User: How does a small protein grip a mostly helical surface where lysines and histidines mix with aromatic rings? It has to accommodate positive charge while covering greasy patches. My target is a DUF2218 domain-containing protein from Alphaproteobacteria.

Target sequence: MPACHVTISTDHASKYLQQLCKHFAHKVDVNYDKEAGFAALPPGPCTLKASATELYIYCQSDKTNALPISRSIVETHLVKFAWRENLTIIWQDCPDLEEQKKEAQHG

Starting minibinder: MIKVEVEDDNLSFTLYVEIDEDGDPVVFVYAKDDFGYVADMYEKDDKLYASIIDIKDNEPLILEIDYSSGEITVTVYDENGKELDKKVN

Folding the sequences together gives this model.
């Protein structure tokens, strides 16, 4: 299943996680506390985790071309909640696990 | 916390302005039929300004948040600068 993730350095990770989840809960199914969150966004599910210094966000989907939409939804709201600071948000795609298993078997 | 409801023939927004744990205002935006969002934010003269849009209509509202006193004042303007609403907490 296609996926992407980002790790964002910030001392306010728990605050942003809760603000994002509170916002999404108005429209979709969400479960969260101060350290972890889940939101059933329309393109696909997103999981969030917060430490004292990092906000981690993981989005996945089996829908065609859905991950760019997930990234846009998350980024649009996150950068506005974090309006006091300039967050560095650089997403990474996850490789297909079935392709990795085939490559490892031959390699 | 201040709740502002803006509704006319073409627009329907519910806005929540909260002060976060660090003393900074934060804006939550909801459109009746879809996601609303903050398109831009900047601070000037101890006030926070935000452009609020409905993803379907793309008709911006301007939010002015005065939080410099012990009282929060939120004023909503249309794209032409006409005041639509004003709330004080």
């Amino acid at each position: 299943m296609p996926a992407c993730h980002v790790t964002i350095s910030t001392d306010h990770a728990s605050k942003y996680l809760q603000q994002l989840c509170k916002h999404f809960a108005h429209k979709v199914d969400v479960n969260y506390d101060k350290e972890a969150g889940f939101a059933a966004l329309p393109p696909g599910p997103c999981t969030l985790k917060a430490s004292a210094t990092e906000l981690y966000i993981y989005c996945q989907s089996d829908k065609t071309n859905a991950l760019p939409i997930s990234r846009s939804i998350v980024e649009t709201h996150l950068v506005k909640f974090a309006w006091r600071e300039n967050l560095t948000i650089i997403w990474q795609d996850c490789p297909d696990l079935e392709e990795q298993k085939k490559e490892a078997q031959h390699g | 916390m201040i709740k502002v409801e803006v509704e006319d023939d073409n627009l329907s927004f519910t806005l929540y302005v909260e002060i976060d744990e660090d003393g900074d205002p934060v804006v939550f935006v909801y459109a009746k039929d879809d996601f609303g969002y903050v398109a831009d934010m900047y601070e000037k003269d101890d006030k926070l300004y935000a452009s609020i849009i409905d993803i379907k209509d793309n008709e911006p509202l301007i939010l002015e948040i005065d939080y410099s006193s012990g009282e929060i004042t939120v004023t909503v303007y249309d794209e032409n600068g006409k005041e639509l609403d004003k709330k004080v907490n």

Expert: The minibinder meets that surface with strands and loops bearing acidic and hydrophobic side chains. All structures and binding outcomes here are computed, and none has been checked by experiment. Each round changes the binder and is compared with the parent sequence, the best design so far.

User: Is Pro25Asp with Phe28Trp and Glu43Tyr neutral for predicted binding?

Expert: No, it is predicted to be very detrimental. In the parent sequence, Pro25 lies against the target's Trp83, Phe28 nestles among the target's Gln19, Lys22, His23 and Phe81, and Glu43 forms a salt bridge with its Arg84. The variant cannot be placed reliably, and no single change can be blamed.

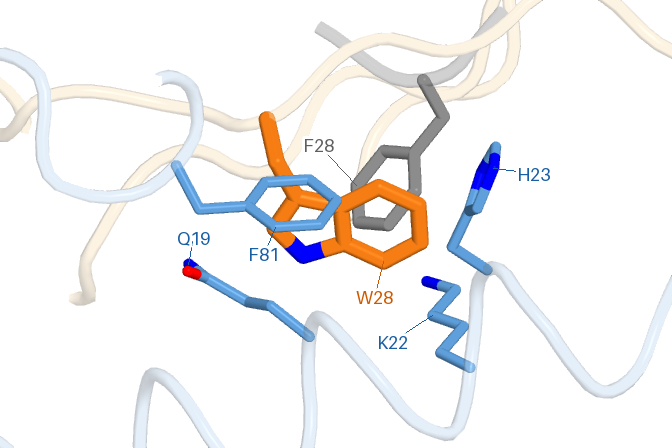
Phe28Trp overlaid on the parent's pose, with the old side chain gray, the new one orange, and target Gln19, Lys22, His23 and Phe81 blue. Each close-up shows one of several predicted models, with close polar atoms joined by dashes; the discussion ignores those that don't recur across predictions.

User: With Phe28Leu, Tyr37Phe and Met41Leu, is modelled binding stronger or weaker?

Expert: Much weaker, by prediction. Besides removing the binder's ring at 28, this alters Tyr37, which touches target His77, and Met41, which touches target Lys80 and Trp83. No dependable complex emerges. All the replacements are hydrophobic, so greasiness alone seems insufficient.

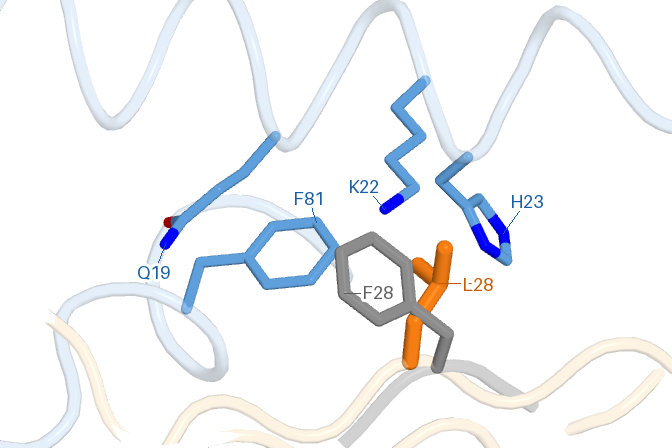
Phe28Leu overlaid on the parent's pose, beside target Gln19, Lys22, His23 and Phe81.

User: What does Ile65Leu do to computed affinity?

Expert: It leaves predicted affinity about the same. Neither side chain keeps contact with the target, which probably explains the tolerance, although binder Asp24 stops touching target Trp83. The change is not kept.

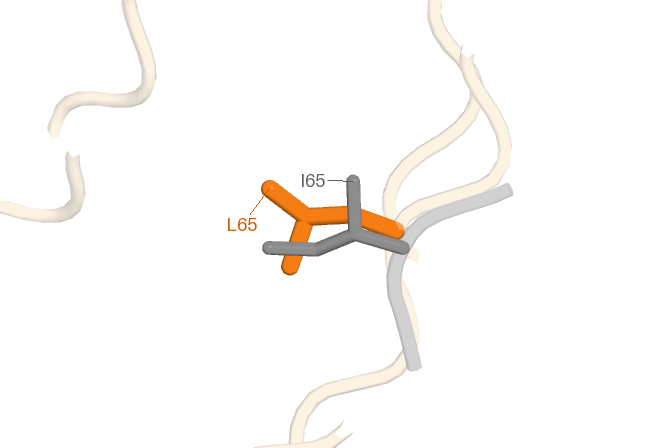
Ile65Leu, with no target residue near enough to draw.

User: Would I regret ordering Phe28Glu?

Expert: Probably; predicted binding gets far worse, with no trustworthy placement on the target. This change isolates binder position 28. A carboxylate might seem suited to target Lys22, but it presumably cannot replace a ring's broad contact with target His23 and Phe81.

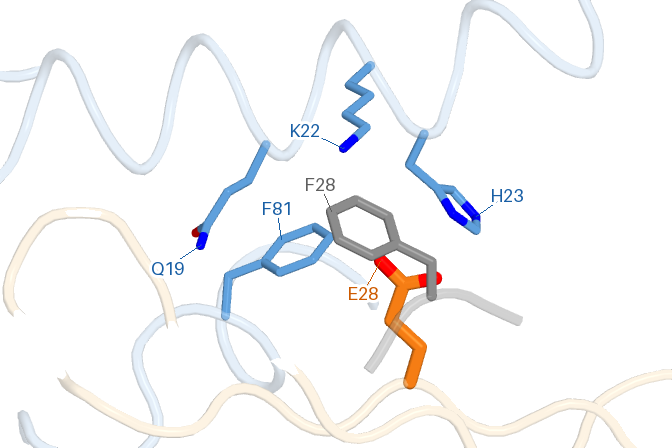
Phe28Glu with target Gln19, Lys22, His23 and Phe81.

User: Is Glu18Leu a neutral change?

Expert: No, it is detrimental in the prediction. Binder Glu18 forms a salt bridge with target Lys22, which uncharged leucine cannot do. That loss is a plausible cause, though the variant's own contacts are uncertain.

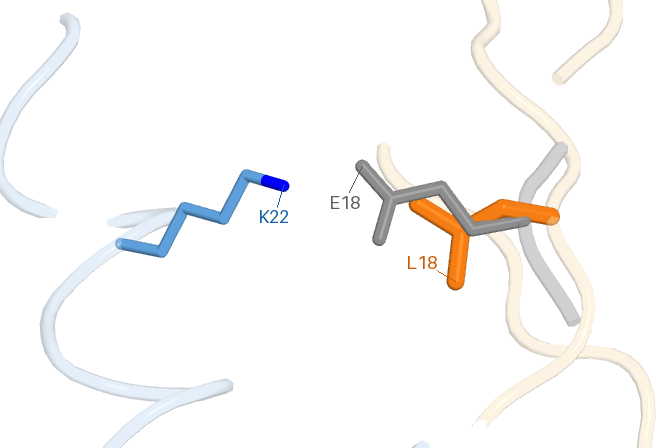
Glu18Leu with target Lys22.

User: Pick the word for predicted binding with Met1Phe, Tyr37Val and Leu48Trp: stronger or weaker?

Expert: Weaker, by a wide computed margin. Binder Met1 has no lasting target contact, whereas Tyr37 rests on target His77 and Leu48 on target Trp83. Shrinking one contact residue or enlarging the other could spoil the fit, but there is no reliable arrangement to inspect.

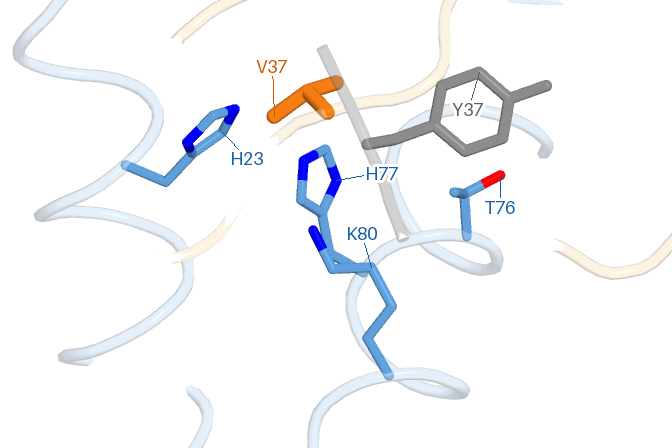
Tyr37Val with target His23, Thr76, His77 and Lys80.

User: How do Asp24Glu, Val26Gln and Leu48Arg affect expected affinity?

Expert: They are predicted to reduce it sharply, leaving the binding geometry unresolved. Binder Asp24 pairs with target Arg84, while binder Val26 and Leu48 cover target Phe81 and Trp83, respectively. Polar groups may suit those rings poorly, or the longer acid may misalign the salt bridge.

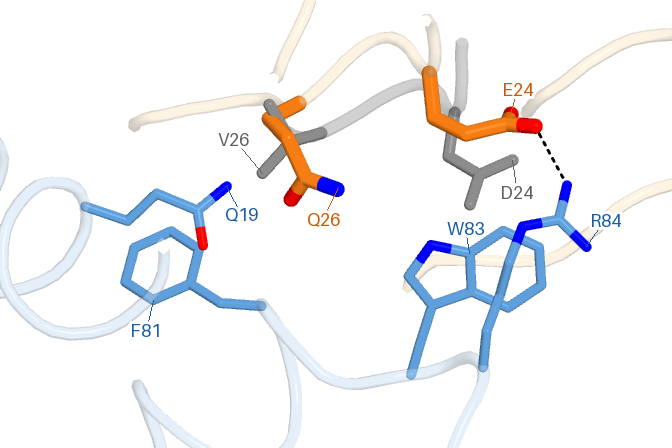
Asp24Glu and Val26Gln with target Gln19, Phe81, Trp83 and Arg84.

User: Is Tyr30Lys an order I'd regret?

Expert: Probably; modelled binding is far worse. Binder Tyr30 leans on target His23 and His26, and the variant finds no convincing fit. Lysine removes the ring and brings positive charge near target Lys22 and Lys27, so both lost packing and repulsion could contribute.

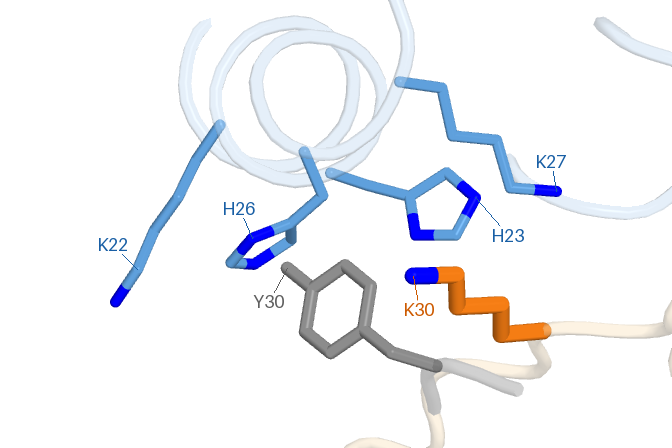
Tyr30Lys with target Lys22, His23, His26 and Lys27.

User: Are Phe28Tyr, Val29Ala and Lys32Arg neutral together?

Expert: Yes, about neutral in the prediction. Tyrosine keeps all of phenylalanine's target partners, and alanine, like valine, only grazes target His23. Binder Arg32 gains a backbone hydrogen bond to target Lys27 without an evident net benefit. The parent sequence stays.

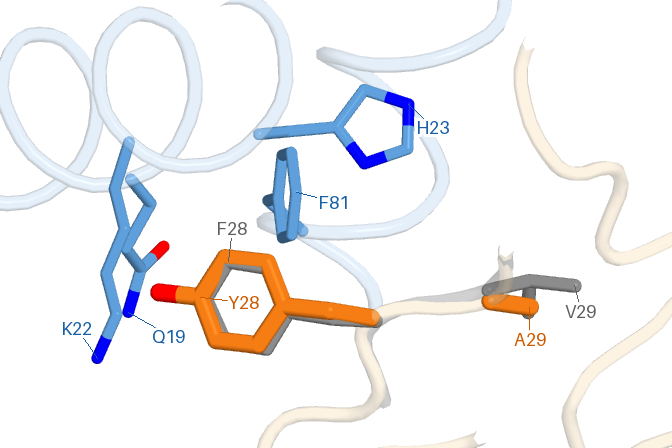
Phe28Tyr and Val29Ala with target Gln19, Lys22, His23 and Phe81.

User: Stronger or weaker in the model: Asp22Asn, Tyr30Asp and Leu48Phe?

Expert: Far weaker as modelled, with no credible docking. Binder Asp22 hydrogen-bonds to target His12 and pairs with its Lys15, and asparagine lacks the charge for that pairing. The other changes remove the ring against target His23 and His26 and add bulk beside its Trp83. Any could be responsible.

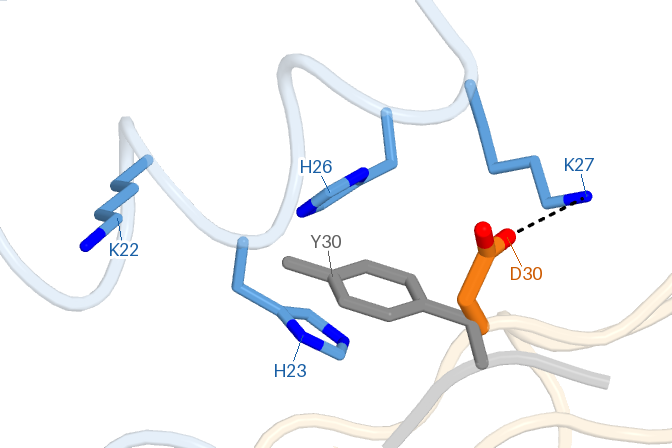
Tyr30Asp with target Lys22, His23, His26 and Lys27.

User: What happens to predicted affinity with Phe28Ser and Asp40Glu?

Expert: Computed affinity falls steeply, and the new contacts cannot be read. Binder Asp40 only brushes target Lys80, while serine is too small to span the ring's partners. I suspect position 28, given Phe28Glu, but this pair does not isolate it.

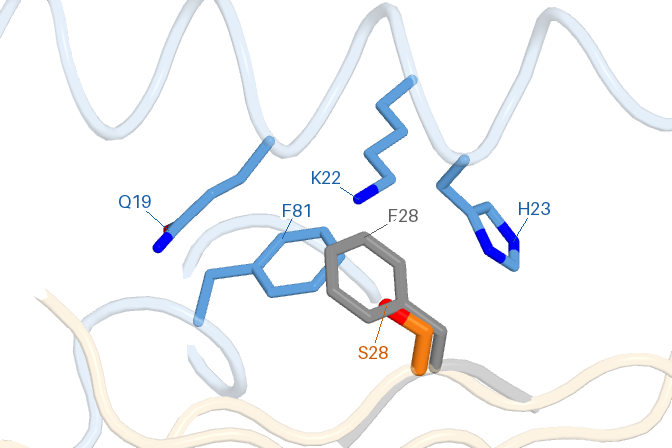
Phe28Ser overlaid on the parent's pose, beside target Gln19, Lys22, His23 and Phe81.

User: Would I be sorry to order Leu48Val?

Expert: No, it improves predicted binding and joins the parent sequence. Valine still touches target Trp83, and its shorter, beta-branched side chain may suit this strand better. The contacts don't explain the gain: binder Asp24, Asp34 and Met41 lose their links to target Trp83, Lys27 and Lys80, respectively.

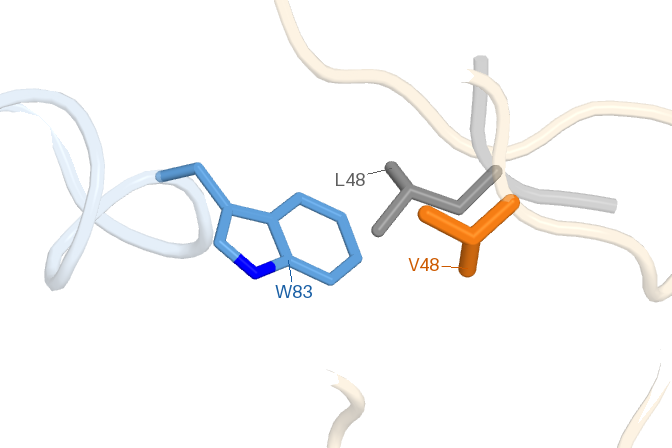
Leu48Val with target Trp83.

User: On that new parent, is Phe28Tyr alone neutral?

Expert: Yes, predicted binding is about level. The ring keeps the same partners, suggesting there is room for a hydroxyl. Binder Phe35 picks up target His23 and Phe24, and binder Tyr37 picks up target His77, but the change is not carried forward.

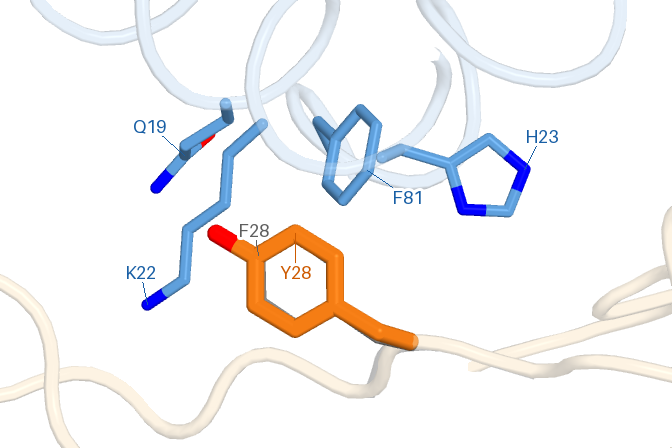
Phe28Tyr with target Gln19, Lys22, His23 and Phe81.

User: Does Met41Glu make modelled binding stronger or weaker?

Expert: Weaker, the prediction says, so methionine stays. Glutamate retains the contact with target Trp83 and adds a hydrogen bond to it. Binder Asp40 gains a salt bridge to target Lys80, but binder Ala39 loses its backbone hydrogen bond there, and binder Tyr37 leaves target Thr76. Stripping water from a charge beside the tryptophan may cost more than the new bonds repay.

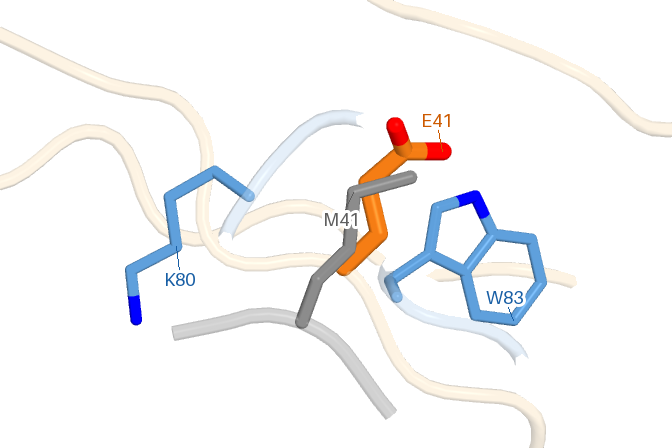
Met41Glu with target Lys80 and Trp83.

User: What do Tyr16Glu, Phe28Tyr and Val29Pro do to computed affinity?

Expert: They raise predicted affinity, and all enter the parent sequence. Binder Tyr16 has no persistent partner, whereas Glu16 forms a salt bridge with target Lys22. Proline settles against target His23, which valine only skims, and binder Tyr28 keeps the ring's contacts. Backbone hydrogen bonds appear at target Lys27 and His77 and disappear at its Lys80 and Trp83. Since Phe28Tyr alone is neutral, the gain probably involves one or both of the other changes.

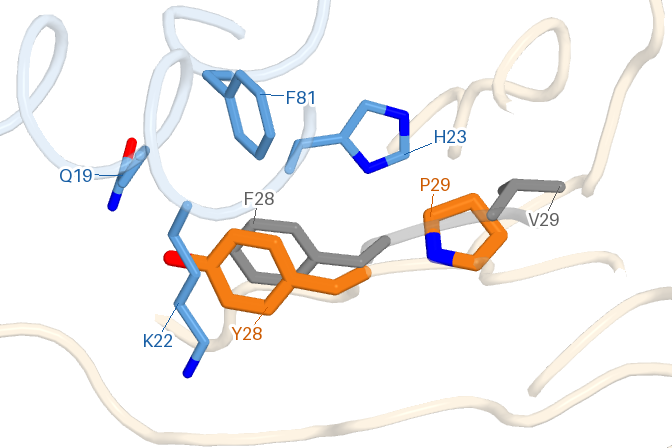
Phe28Tyr and Val29Pro with target Gln19, Lys22, His23 and Phe81.

User: Would I regret Val38Ser with Val48Leu?

Expert: Probably; expected binding worsens, so both valines stay. Binder Val38 touches target His77 and Lys80, while serine keeps only the lysine. Leucine still reaches target Trp83 but undoes an earlier gain, and binder Pro29 slips off target His23. Either change could contribute.

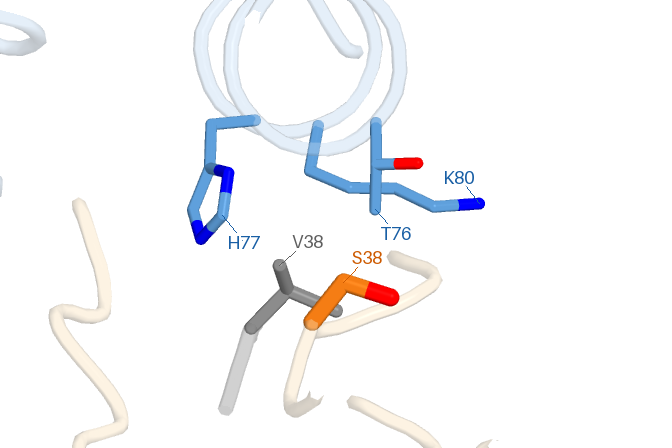
Val38Ser with target Thr76, His77 and Lys80.

User: Is Ala39Leu with Asp57Glu neutral?

Expert: No, the pair is predicted to be beneficial, and both are kept. Binder Ala39 hardly reaches target Lys80, whereas Leu39 makes a backbone hydrogen bond to it. Neither acid at binder position 57 holds a target contact. Binder Tyr30 and Gly36 gain hydrogen bonds to target His26 and His23, respectively, while some other contacts lapse. The interface may be reseating, but neither change is tested alone.

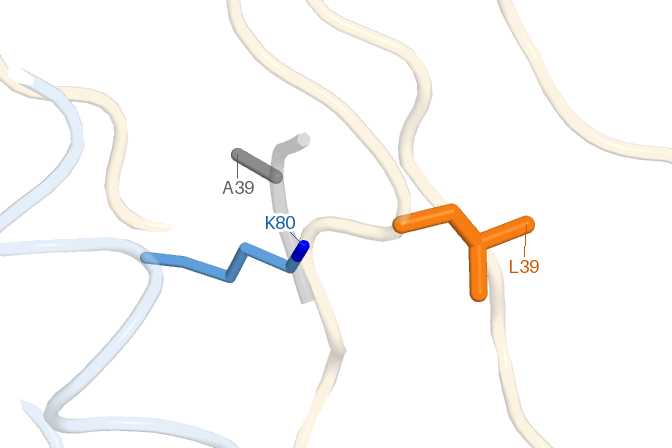
Ala39Leu beside target Lys80, with the old binder overlaid on the new pose.

User: Which design comes out best overall?

Expert: The one carrying Tyr16Glu, Phe28Tyr, Val29Pro, Ala39Leu, Leu48Val and Asp57Glu. Its predicted binding is far better than the starting design's, and its interface is modelled with confidence.

Final sequence: MIKVEVEDDNLSFTLEVEIDEDGDPVVYPYAKDDFGYVLDMYEKDDKVYASIIDIKENEPLILEIDYSSGEITVTVYDENGKELDKKVN

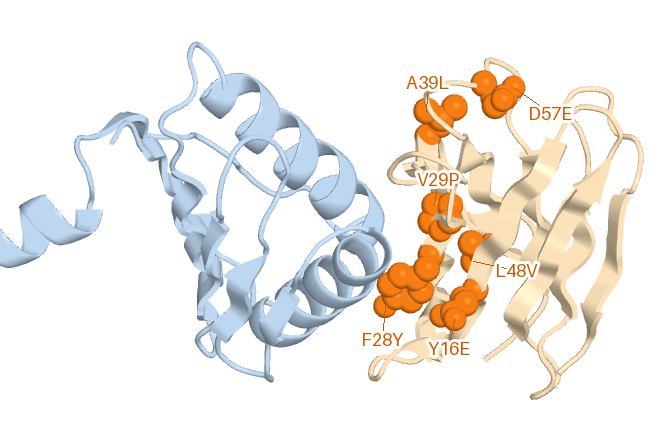
The final complex, with the target pale blue, the binder pale orange, and side chains that differ from the start as orange spheres.

User: What does this target want from a binder?

Expert: The predictions favor an aromatic center bordered by acids. Binder position 28 suits phenylalanine or tyrosine against target Gln19, Lys22, His23 and Phe81, with binder Tyr30 beside target His26. On the binder's rim, Glu16 and Glu18 pair with target Lys22, Asp20 and Asp22 with target Lys15, and Asp24 and Glu43 with target Arg84, though only Glu18 is tested alone.

They also favor hydrophobic cover for target Trp83, from binder Met41 and a compact Val48. The binder's Pro29, Phe35, Tyr37 and Val38 extend the packing, and backbone hydrogen bonds engage target Lys27 and Lys80, although their separate contributions are unknown.

The predictions argue against trading the binder's rings at 28 or 30 for charged side chains, removing its acid at 18, or putting an acid at 41, even when that adds a hydrogen bond.